Q: A glutamate on a helix of bacterial arsenate reductase meets this nanobody's framework, outside its binding loops.

The target enzyme is: MKIYGIKNCDTVKKARKWLDENGVAYEFHDFKKDGLTSEKLSQWEAAVGWETLINKRGTTWRKLPDELRDTMSAQIAHQTMLENTSIIKRPVVERDGQVSVGFNADEWAAW

The starting binder is: EVQLLESGGGEVQPGGSLRLSCAASGFTLSSYFMSWYRQAPGKQREWVSVIIGSDIAVYAESVKGRFTISRDNAKNTLYLQMSSLRAEDTAVYYCAKHNLSEDDIYTYWGQGTLVTVKP

The predicted pose of the binder on its target:
Amino acid sequence: MKIYGIKNCDTVKKARKWLDENGVAYEFHDFKKDGLTSEKLSQWEAAVGWETLINKRGTTWRKLPDELRDTMSAQIAHQTMLENTSIIKRPVVERDGQVSVGFNADEWAAW
Amino acid sequence: EVQLLESGGGEVQPGGSLRLSCAASGFTLSSYFMSWYRQAPGKQREWVSVIIGSDIAVYAESVKGRFTISRDNAKNTLYLQMSSLRAEDTAVYYCAKHNLSEDDIYTYWGQGTLVTVKP
């Protein structure tokens, strides 16, 4: 199990605490420390779509130029997420060949 | 120090062509989303075009097919090739640098260059 996010994000901290408390082995990848490759991002986009990956509820989305939001496409989204990984919903989870986004304790307990 | 210096503005007849330049200093132009904006007298500043990453260009609907954004990385310079110019294209044109980093999302502006399309 691999989880990706920002180390100091509250949701990521909650997810890691849950995994530790439930004895689930995982690897953590910190966007700020380890970066994000275009190839890895493309795999997530193919699995869940760029619309699912972009966090539209945060200040990062609101601060984008209006025209980038209005013309958002797979290509623009890809480059925006590479330039600013804070716009990516977190955690991103790779488990058993599947990709998911976000932390939900009830869902994770069923795994 | 970030600087953006537009040039190439002037008077042109309807249907004419003009190329605007934006010389960038204090940063590597190819590392950022770069835009052209314009402001006509008495109007709000409006977006014209953006160039991103691997030279992907996006245009406002009003300029599609007439304007081309490009850059020369060796000269650290952004261009706007304008053709089939119309009276409504009369405006001060601004070069803009978009900083999209997490804690410092900001747009840097040049001083502008005037384009006048004479009736």

How do they fit together?

A: All structures and outcomes here are computed, so experiments might show something different. Numbering runs sequentially along each chain, without an antibody scheme.

That glutamate, target Glu67, lies against the binder's Tyr37 and Trp47. In the binder's loops, Phe33 of CDR1 rests on target Leu68 and Gln79, while CDR2 lines target Leu68, Gln75, Ile76 and Gln79. CDR3 reaches target residues including Lys63, Leu64, Pro65 and Asn84. Every replacement is in the binder, and each mutant is compared with the running best, initially the starting design.

Q: Is methionine in place of Leu100, with tyrosine in place of Glu102, harmful or helpful?

A: Harmful, the predictions suggest. In CDR3, Leu100 rests on target Leu64, and Glu102 forms a salt bridge with target Lys32 and a hydrogen bond with target Ser86. The mutant has no reliable pose. Losing either leucine's branched shape or glutamate's charge could be responsible.

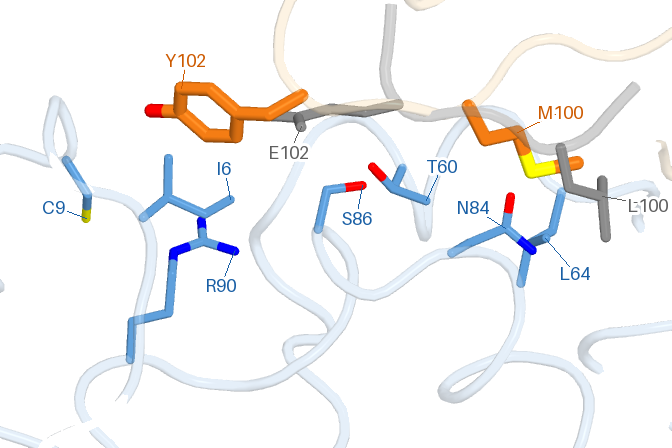
Methionine at 100 and tyrosine at 102 near target Leu64, Asn84 and Ser86, with old side chains gray, new ones orange and target residues blue. Dashes in these pictures mark polar contacts in a single prediction; only those that persist from model to model count as bonds in the text.

Q: With leucine in place of Phe33 and aspartate in place of Ser101, would the binder hold on more firmly?

A: No, less firmly, as modelled. Phe33 covers target Leu68 and Gln79, whereas Ser101 in CDR3 only grazes target Asn84. The new contacts are uncertain, but leucine may cover less surface, or aspartate may be repelled by nearby target Glu83.

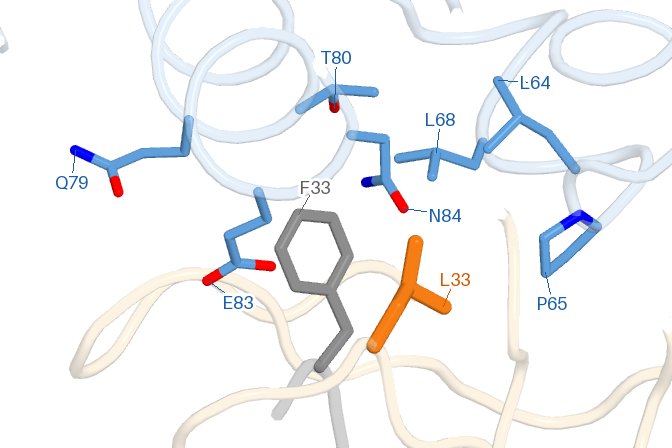
Leucine in place of Phe33, near target Leu68 and Gln79.

Q: Is the mutant with tyrosine in place of Phe33 worth pursuing?

A: No, it is predicted to bind far worse. The ring facing target Leu68 and Gln79 gains only a hydroxyl, yet the binder can no longer be placed confidently. That suggests the spot lacks either room or a hydrogen-bond partner for it.

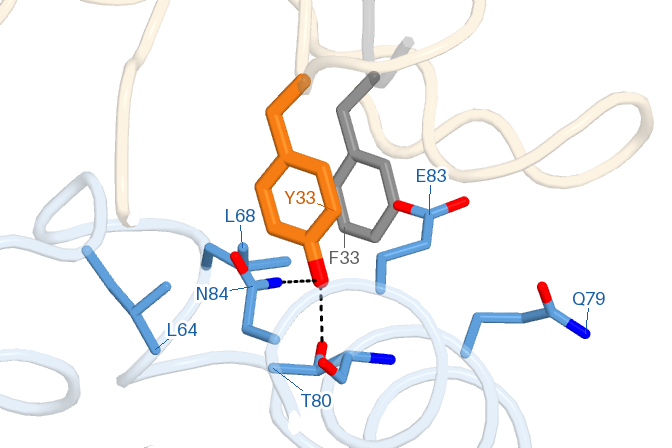
Tyrosine in place of Phe33, near target Leu68, Gln79 and Thr80.

Q: True or false: leucine in place of Ile52 changes binding very little.

A: False; predicted binding deteriorates. Ile52 in CDR2 sits against target Ile76 and Gln79, and the mutant's pose is uncertain. Leucine is the same size but branches farther from the backbone, so shape is the likely problem.

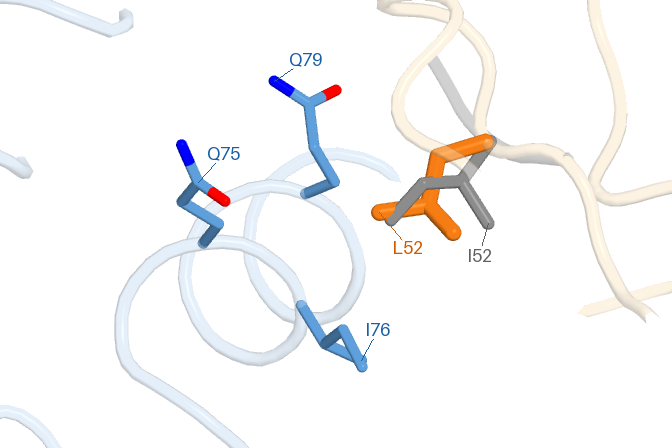
Leucine in place of Ile52, laid onto the earlier pose beside target Gln75, Ile76 and Gln79.

Q: Tyrosine in place of Val58, with valine in place of Ile105: tighter, looser or the same?

A: Far looser, by prediction. Val58 in CDR2 meets target Ile76, and Ile105 in CDR3 meets target Thr60 and Lys63. No dependable pose emerges. Tyrosine may crowd one contact, or the shorter valine may weaken the other.

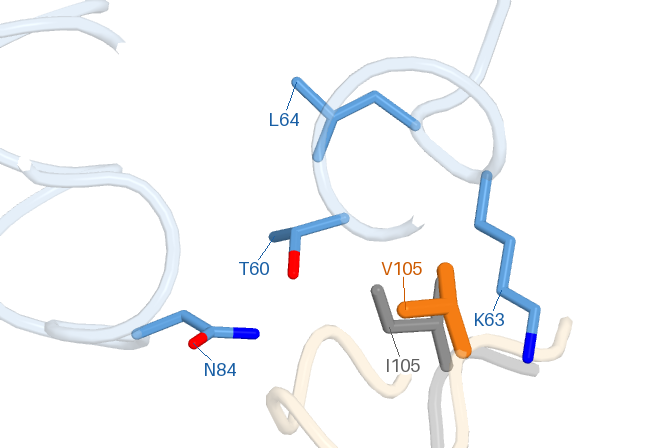
Valine in place of Ile105, laid onto the earlier pose beside target Thr60 and Lys63.

Q: Is tyrosine in place of Val58, alone, harmful or helpful to the complex?

A: Very harmful in the model. The pose is again uncertain, so this replacement is enough to do damage. A large ring probably cannot fit where valine meets target Ile76. The separate effect of valine at 105 stays unknown.

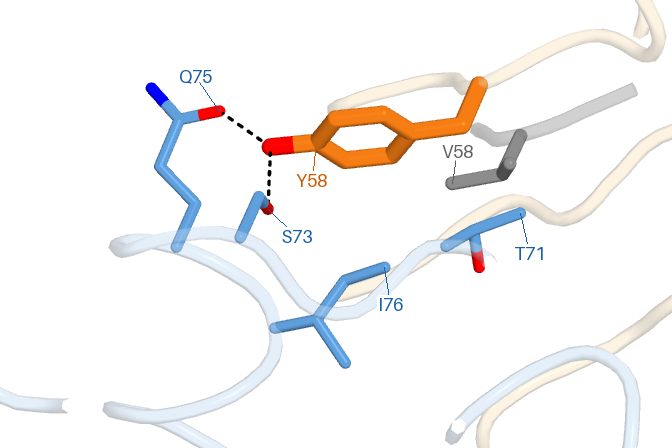
Tyrosine in place of Val58, near target Thr71 and Ile76.

Q: Does asparagine in place of Gly53, with arginine in place of Ser101, harm or help?

A: It helps predicted binding, and this mutant becomes the running best. Gly53 in CDR2 hardly reaches target Gln79, but Asn53 lies against it and hydrogen-bonds to target Glu83. The binder's Ile52 also gains contact with target Gln75. Arg101 brushes target Glu83, where serine brushed target Asn84. A hydrogen-bond donor and a positive charge both plausibly suit that glutamate, so neither gets sole credit.

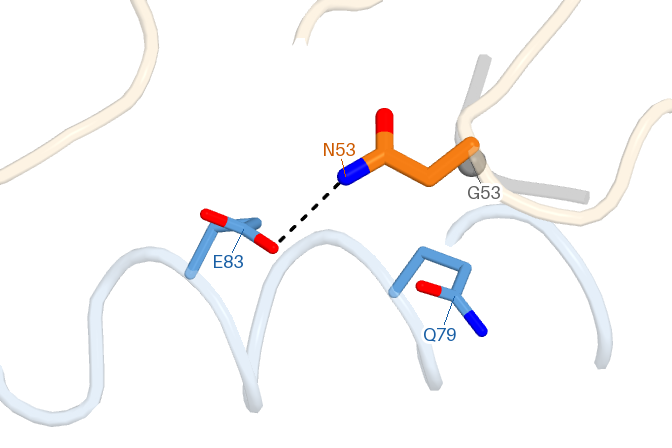
Asparagine in place of Gly53, near target Gln79 and Glu83.

Q: Would tryptophan in place of Phe33 and leucine in place of Ile105 give a firmer hold?

A: No, a much weaker one is expected. The mutant has no trustworthy pose. Tryptophan may be too bulky beside target Leu68, and leucine may fit poorly where Ile105 now meets target Lys63 and Leu64.

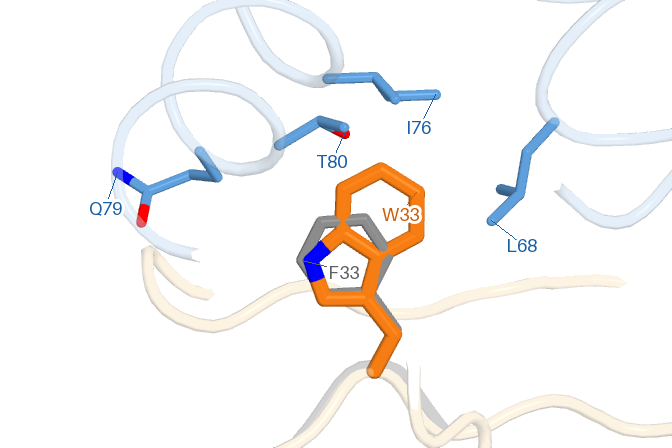
Tryptophan in place of Phe33, laid onto the earlier pose beside target Leu68, Ile76 and Gln79.

Q: Is alanine in place of Ile52, with threonine in place of Ala57, worth pursuing?

A: Not for binding, which is predicted to stay about the same, so neither is kept. Ile52 leans on target Gln75 and Ile76, while alanine only skims the latter. The binder's Ser54 gains contact with target Gln79, perhaps compensating. Position 57 in CDR2 has no lasting contact either way.

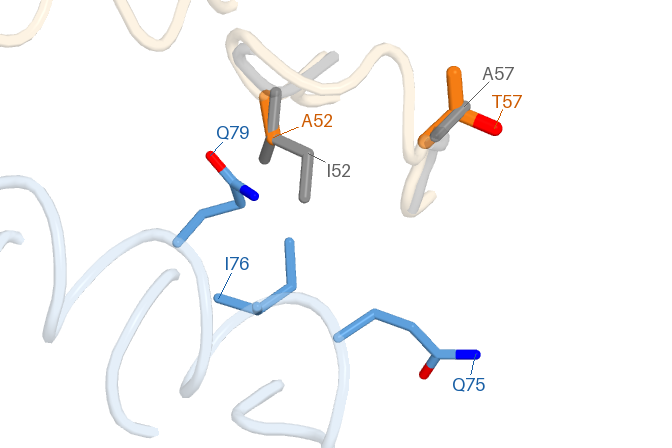
Alanine at 52 and threonine at 57, shown with target Gln75, Ile76 and Gln79.

Q: True or false: glutamate in place of Ser31 makes little difference to binding.

A: True, as computed, and the running best stands. Ser31 in CDR1 has no steady partner, and glutamate only just reaches target Glu83, consistent with a position at the rim.

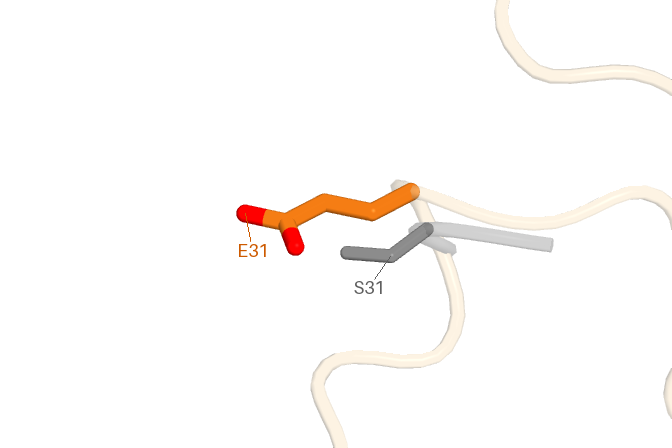
Glutamate in place of Ser31, with no target residue close enough to draw.

Q: What is the verdict on asparagine in place of both Arg101 and Ile105: tighter, looser or the same?

A: Far looser, the model says. The new contacts are unclear, but the mutant gives up a positive charge near target Glu83 and a hydrophobic side chain against target Lys63 and Leu64. Either loss could matter.

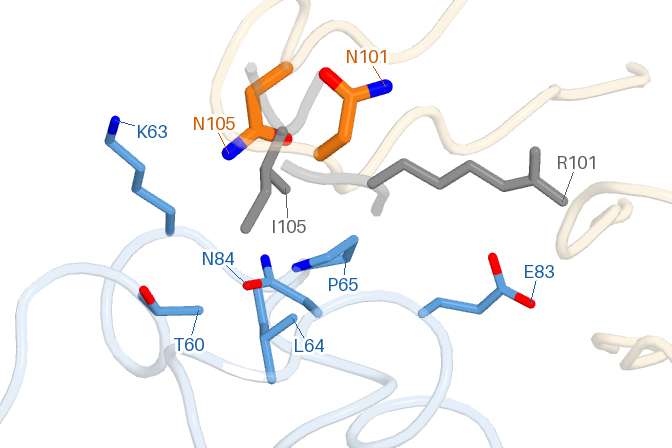
Asparagines at 101 and 105, laid onto the earlier pose beside target Lys63, Leu64 and Glu83.

Q: Is alanine in place of Ile52, with glycine in place of Glu102, harmful or helpful to the complex?

A: Helpful, by prediction, and both enter the running best. By now Glu102 only grazes target Glu83 and Asn84, whereas Gly102 makes a backbone hydrogen bond to that asparagine. Ala52 again gives up packing, but the binder's Leu100 settles against target Leu64 and Thr80. Its Asn53 trades the bond to target Glu83 for a backbone hydrogen bond with target Gln79. Smaller side chains may let the loops seat better, though neither replacement is tested alone.

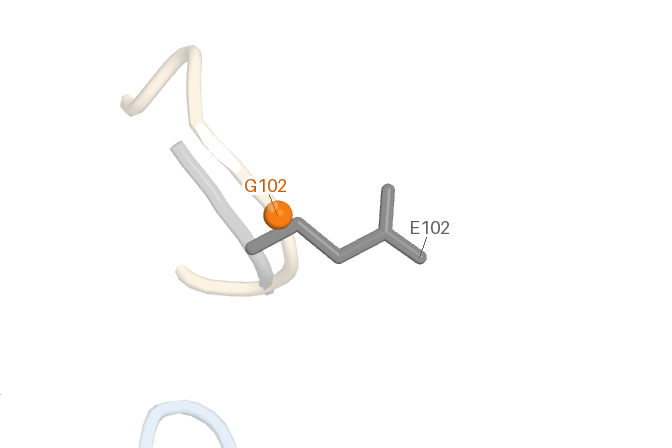
Glycine in place of Glu102, with no target residue close enough to draw.

Q: On this running best, is glutamate in place of Ser31 harmful or helpful?

A: Apparently helpful: predicted binding improves, and it is carried forward. Serine and glutamate both touch target Gln79 and Glu83 only lightly, so the contacts do not explain the gain. A replacement that is neutral in one design can help in another.

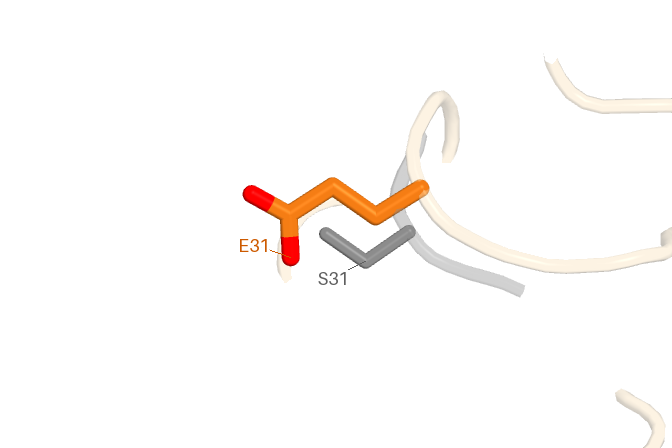
Glutamate in place of Ser31, with no target residue near enough to show.

Q: Would the binder grip more firmly with aspartate in place of Phe33 and glutamine in place of Ile56?

A: No, far less firmly in the predictions. Phe33 now covers target Leu68, Ile76 and Gln79, and Ile56 in CDR2 lies against target Gln75. The mutant cannot be placed reliably. Both replacements make hydrophobic contacts polar, and burying aspartate's charge would probably be costly.

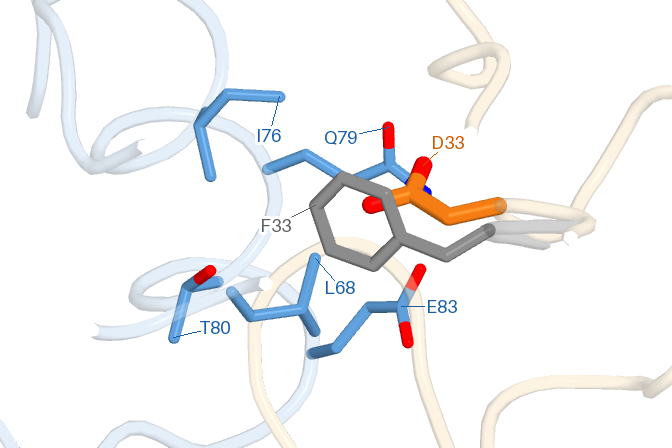
Aspartate in place of Phe33, laid onto the earlier pose beside target Leu68, Ile76 and Gln79.

Q: Is serine in place of Asn53, with asparagine in place of Leu100, worth pursuing?

A: No, its computed binding is far worse. Asn53 engages target Gln79, Leu100 nestles among target Leu64, Leu68 and Thr80, and the mutant's pose is unresolved. Asparagine is roughly leucine's size but polar, probably a poor match for that patch. The shorter serine may also lose contact.

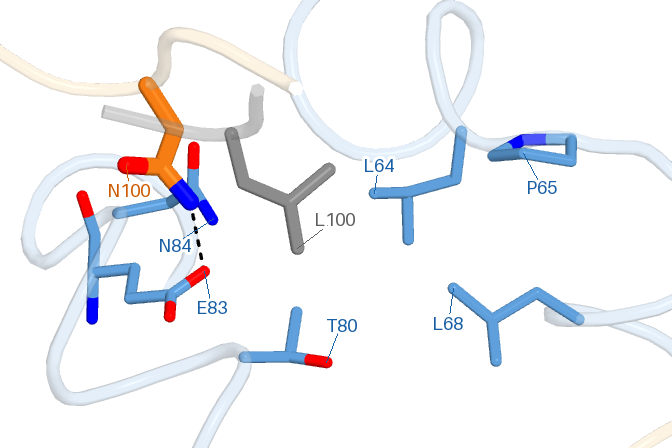
Asparagine in place of Leu100, near target Leu64, Leu68 and Thr80.

Q: True or false: methionine in place of Phe33, with arginine in place of Gly102, changes binding very little.

A: False; modelled binding deteriorates sharply. Met33 keeps the ring's partners and adds target Thr80, while Arg102 keeps the backbone bond to target Asn84. The binder's Val50 and His98 gain target Leu68, and its Leu100 loses target Leu64 but gains target Glu83. That shift toward a charged neighbour may hurt, but the contacts do not readily explain so large a loss.

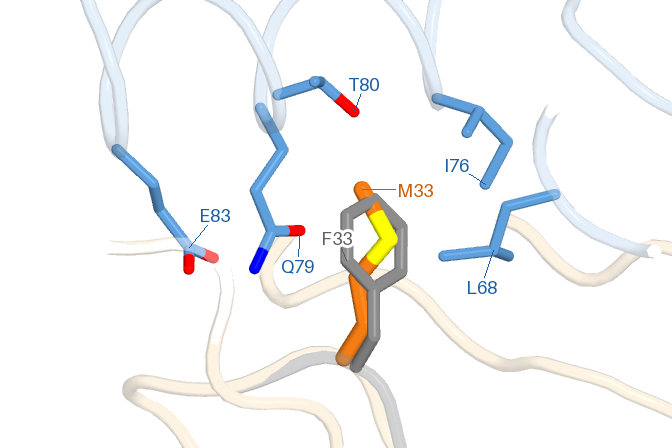
Methionine in place of Phe33, near target Leu68, Ile76, Gln79 and Thr80.

Q: Lysine in place of Ser35, with glutamine in place of Asn53: tighter, looser or the same?

A: Much looser, as predicted. Ser35 in CDR1 has no steady contact, while lysine forms a salt bridge with target Glu67. However, the binder's Tyr37 stops packing against that glutamate, and its Ile105 loses target Leu64. Gln53 keeps the backbone bond to target Gln79 but not the packing. The salt bridge may not repay these losses.

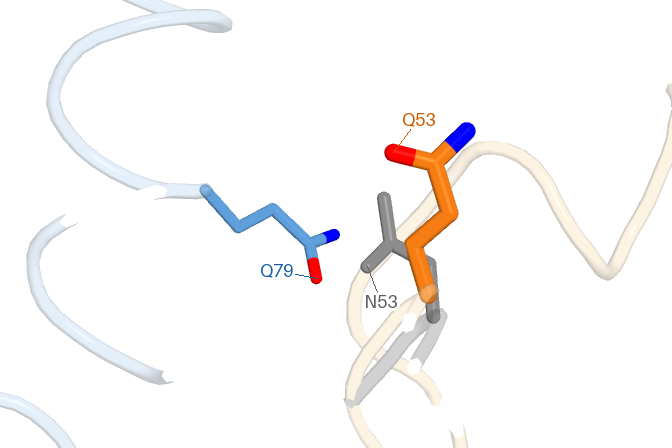
Glutamine in place of Asn53, beside target Gln79.

Q: Does asparagine in place of Phe33, with histidine in place of Ser35, harm or help the complex?

A: It is predicted to harm it greatly. No convincing pose remains. Asparagine probably cannot match the ring's cover of target Leu68 and Ile76, and histidine may crowd a spot where serine makes no lasting contact.

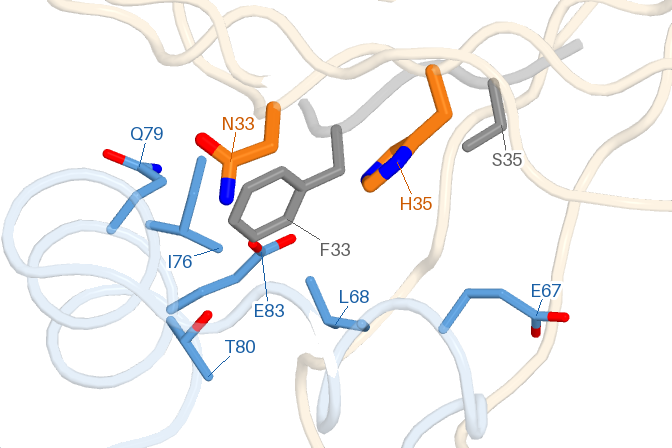
Asparagine at 33 and histidine at 35, near target Glu67, Leu68 and Ile76.

Q: Which design comes out best overall?

A: The one carrying Glu31, Ala52, Asn53, Arg101 and Gly102. It is predicted to bind far better than the start, with a confidently modelled interface.

Its sequence is: EVQLLESGGGEVQPGGSLRLSCAASGFTLSEYFMSWYRQAPGKQREWVSVIANSDIAVYAESVKGRFTISRDNAKNTLYLQMSSLRAEDTAVYYCAKHNLRGDDIYTYWGQGTLVTVKP

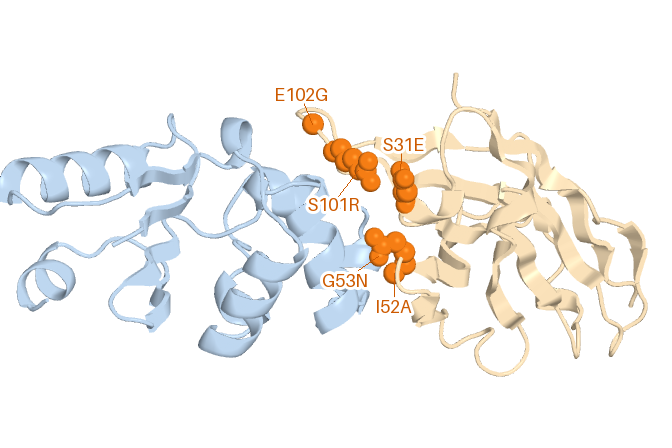
The final complex, with the target pale blue, the binder pale orange and side chains that differ from the start as orange spheres.

Q: What does this target want from a binder?

A: The predictions favor a closely fitted hydrophobic centre: Phe33 against target Leu68, Ile76 and Gln79, Leu100 against target Leu64, Leu68 and Thr80, and Ile105 against target Lys63 and Leu64. Compact Val58 ends up beside target Thr71, and Ile56 beside target Gln75. Tyr37 and Trp47 hold target Glu67, and His98 meets target Pro65, though these three are never varied.

Around that centre, they favor Asn53 paired with Arg101 near target Gln79 and Glu83, small residues together at 52 and 102, and, in that setting, glutamate at 31.

They argue most directly against tyrosine at 33 or 58 and leucine at 52. Every mutant that alters Phe33 fares worse, and paired replacements also caution against polar residues at 100 or 105 and larger ones at 35.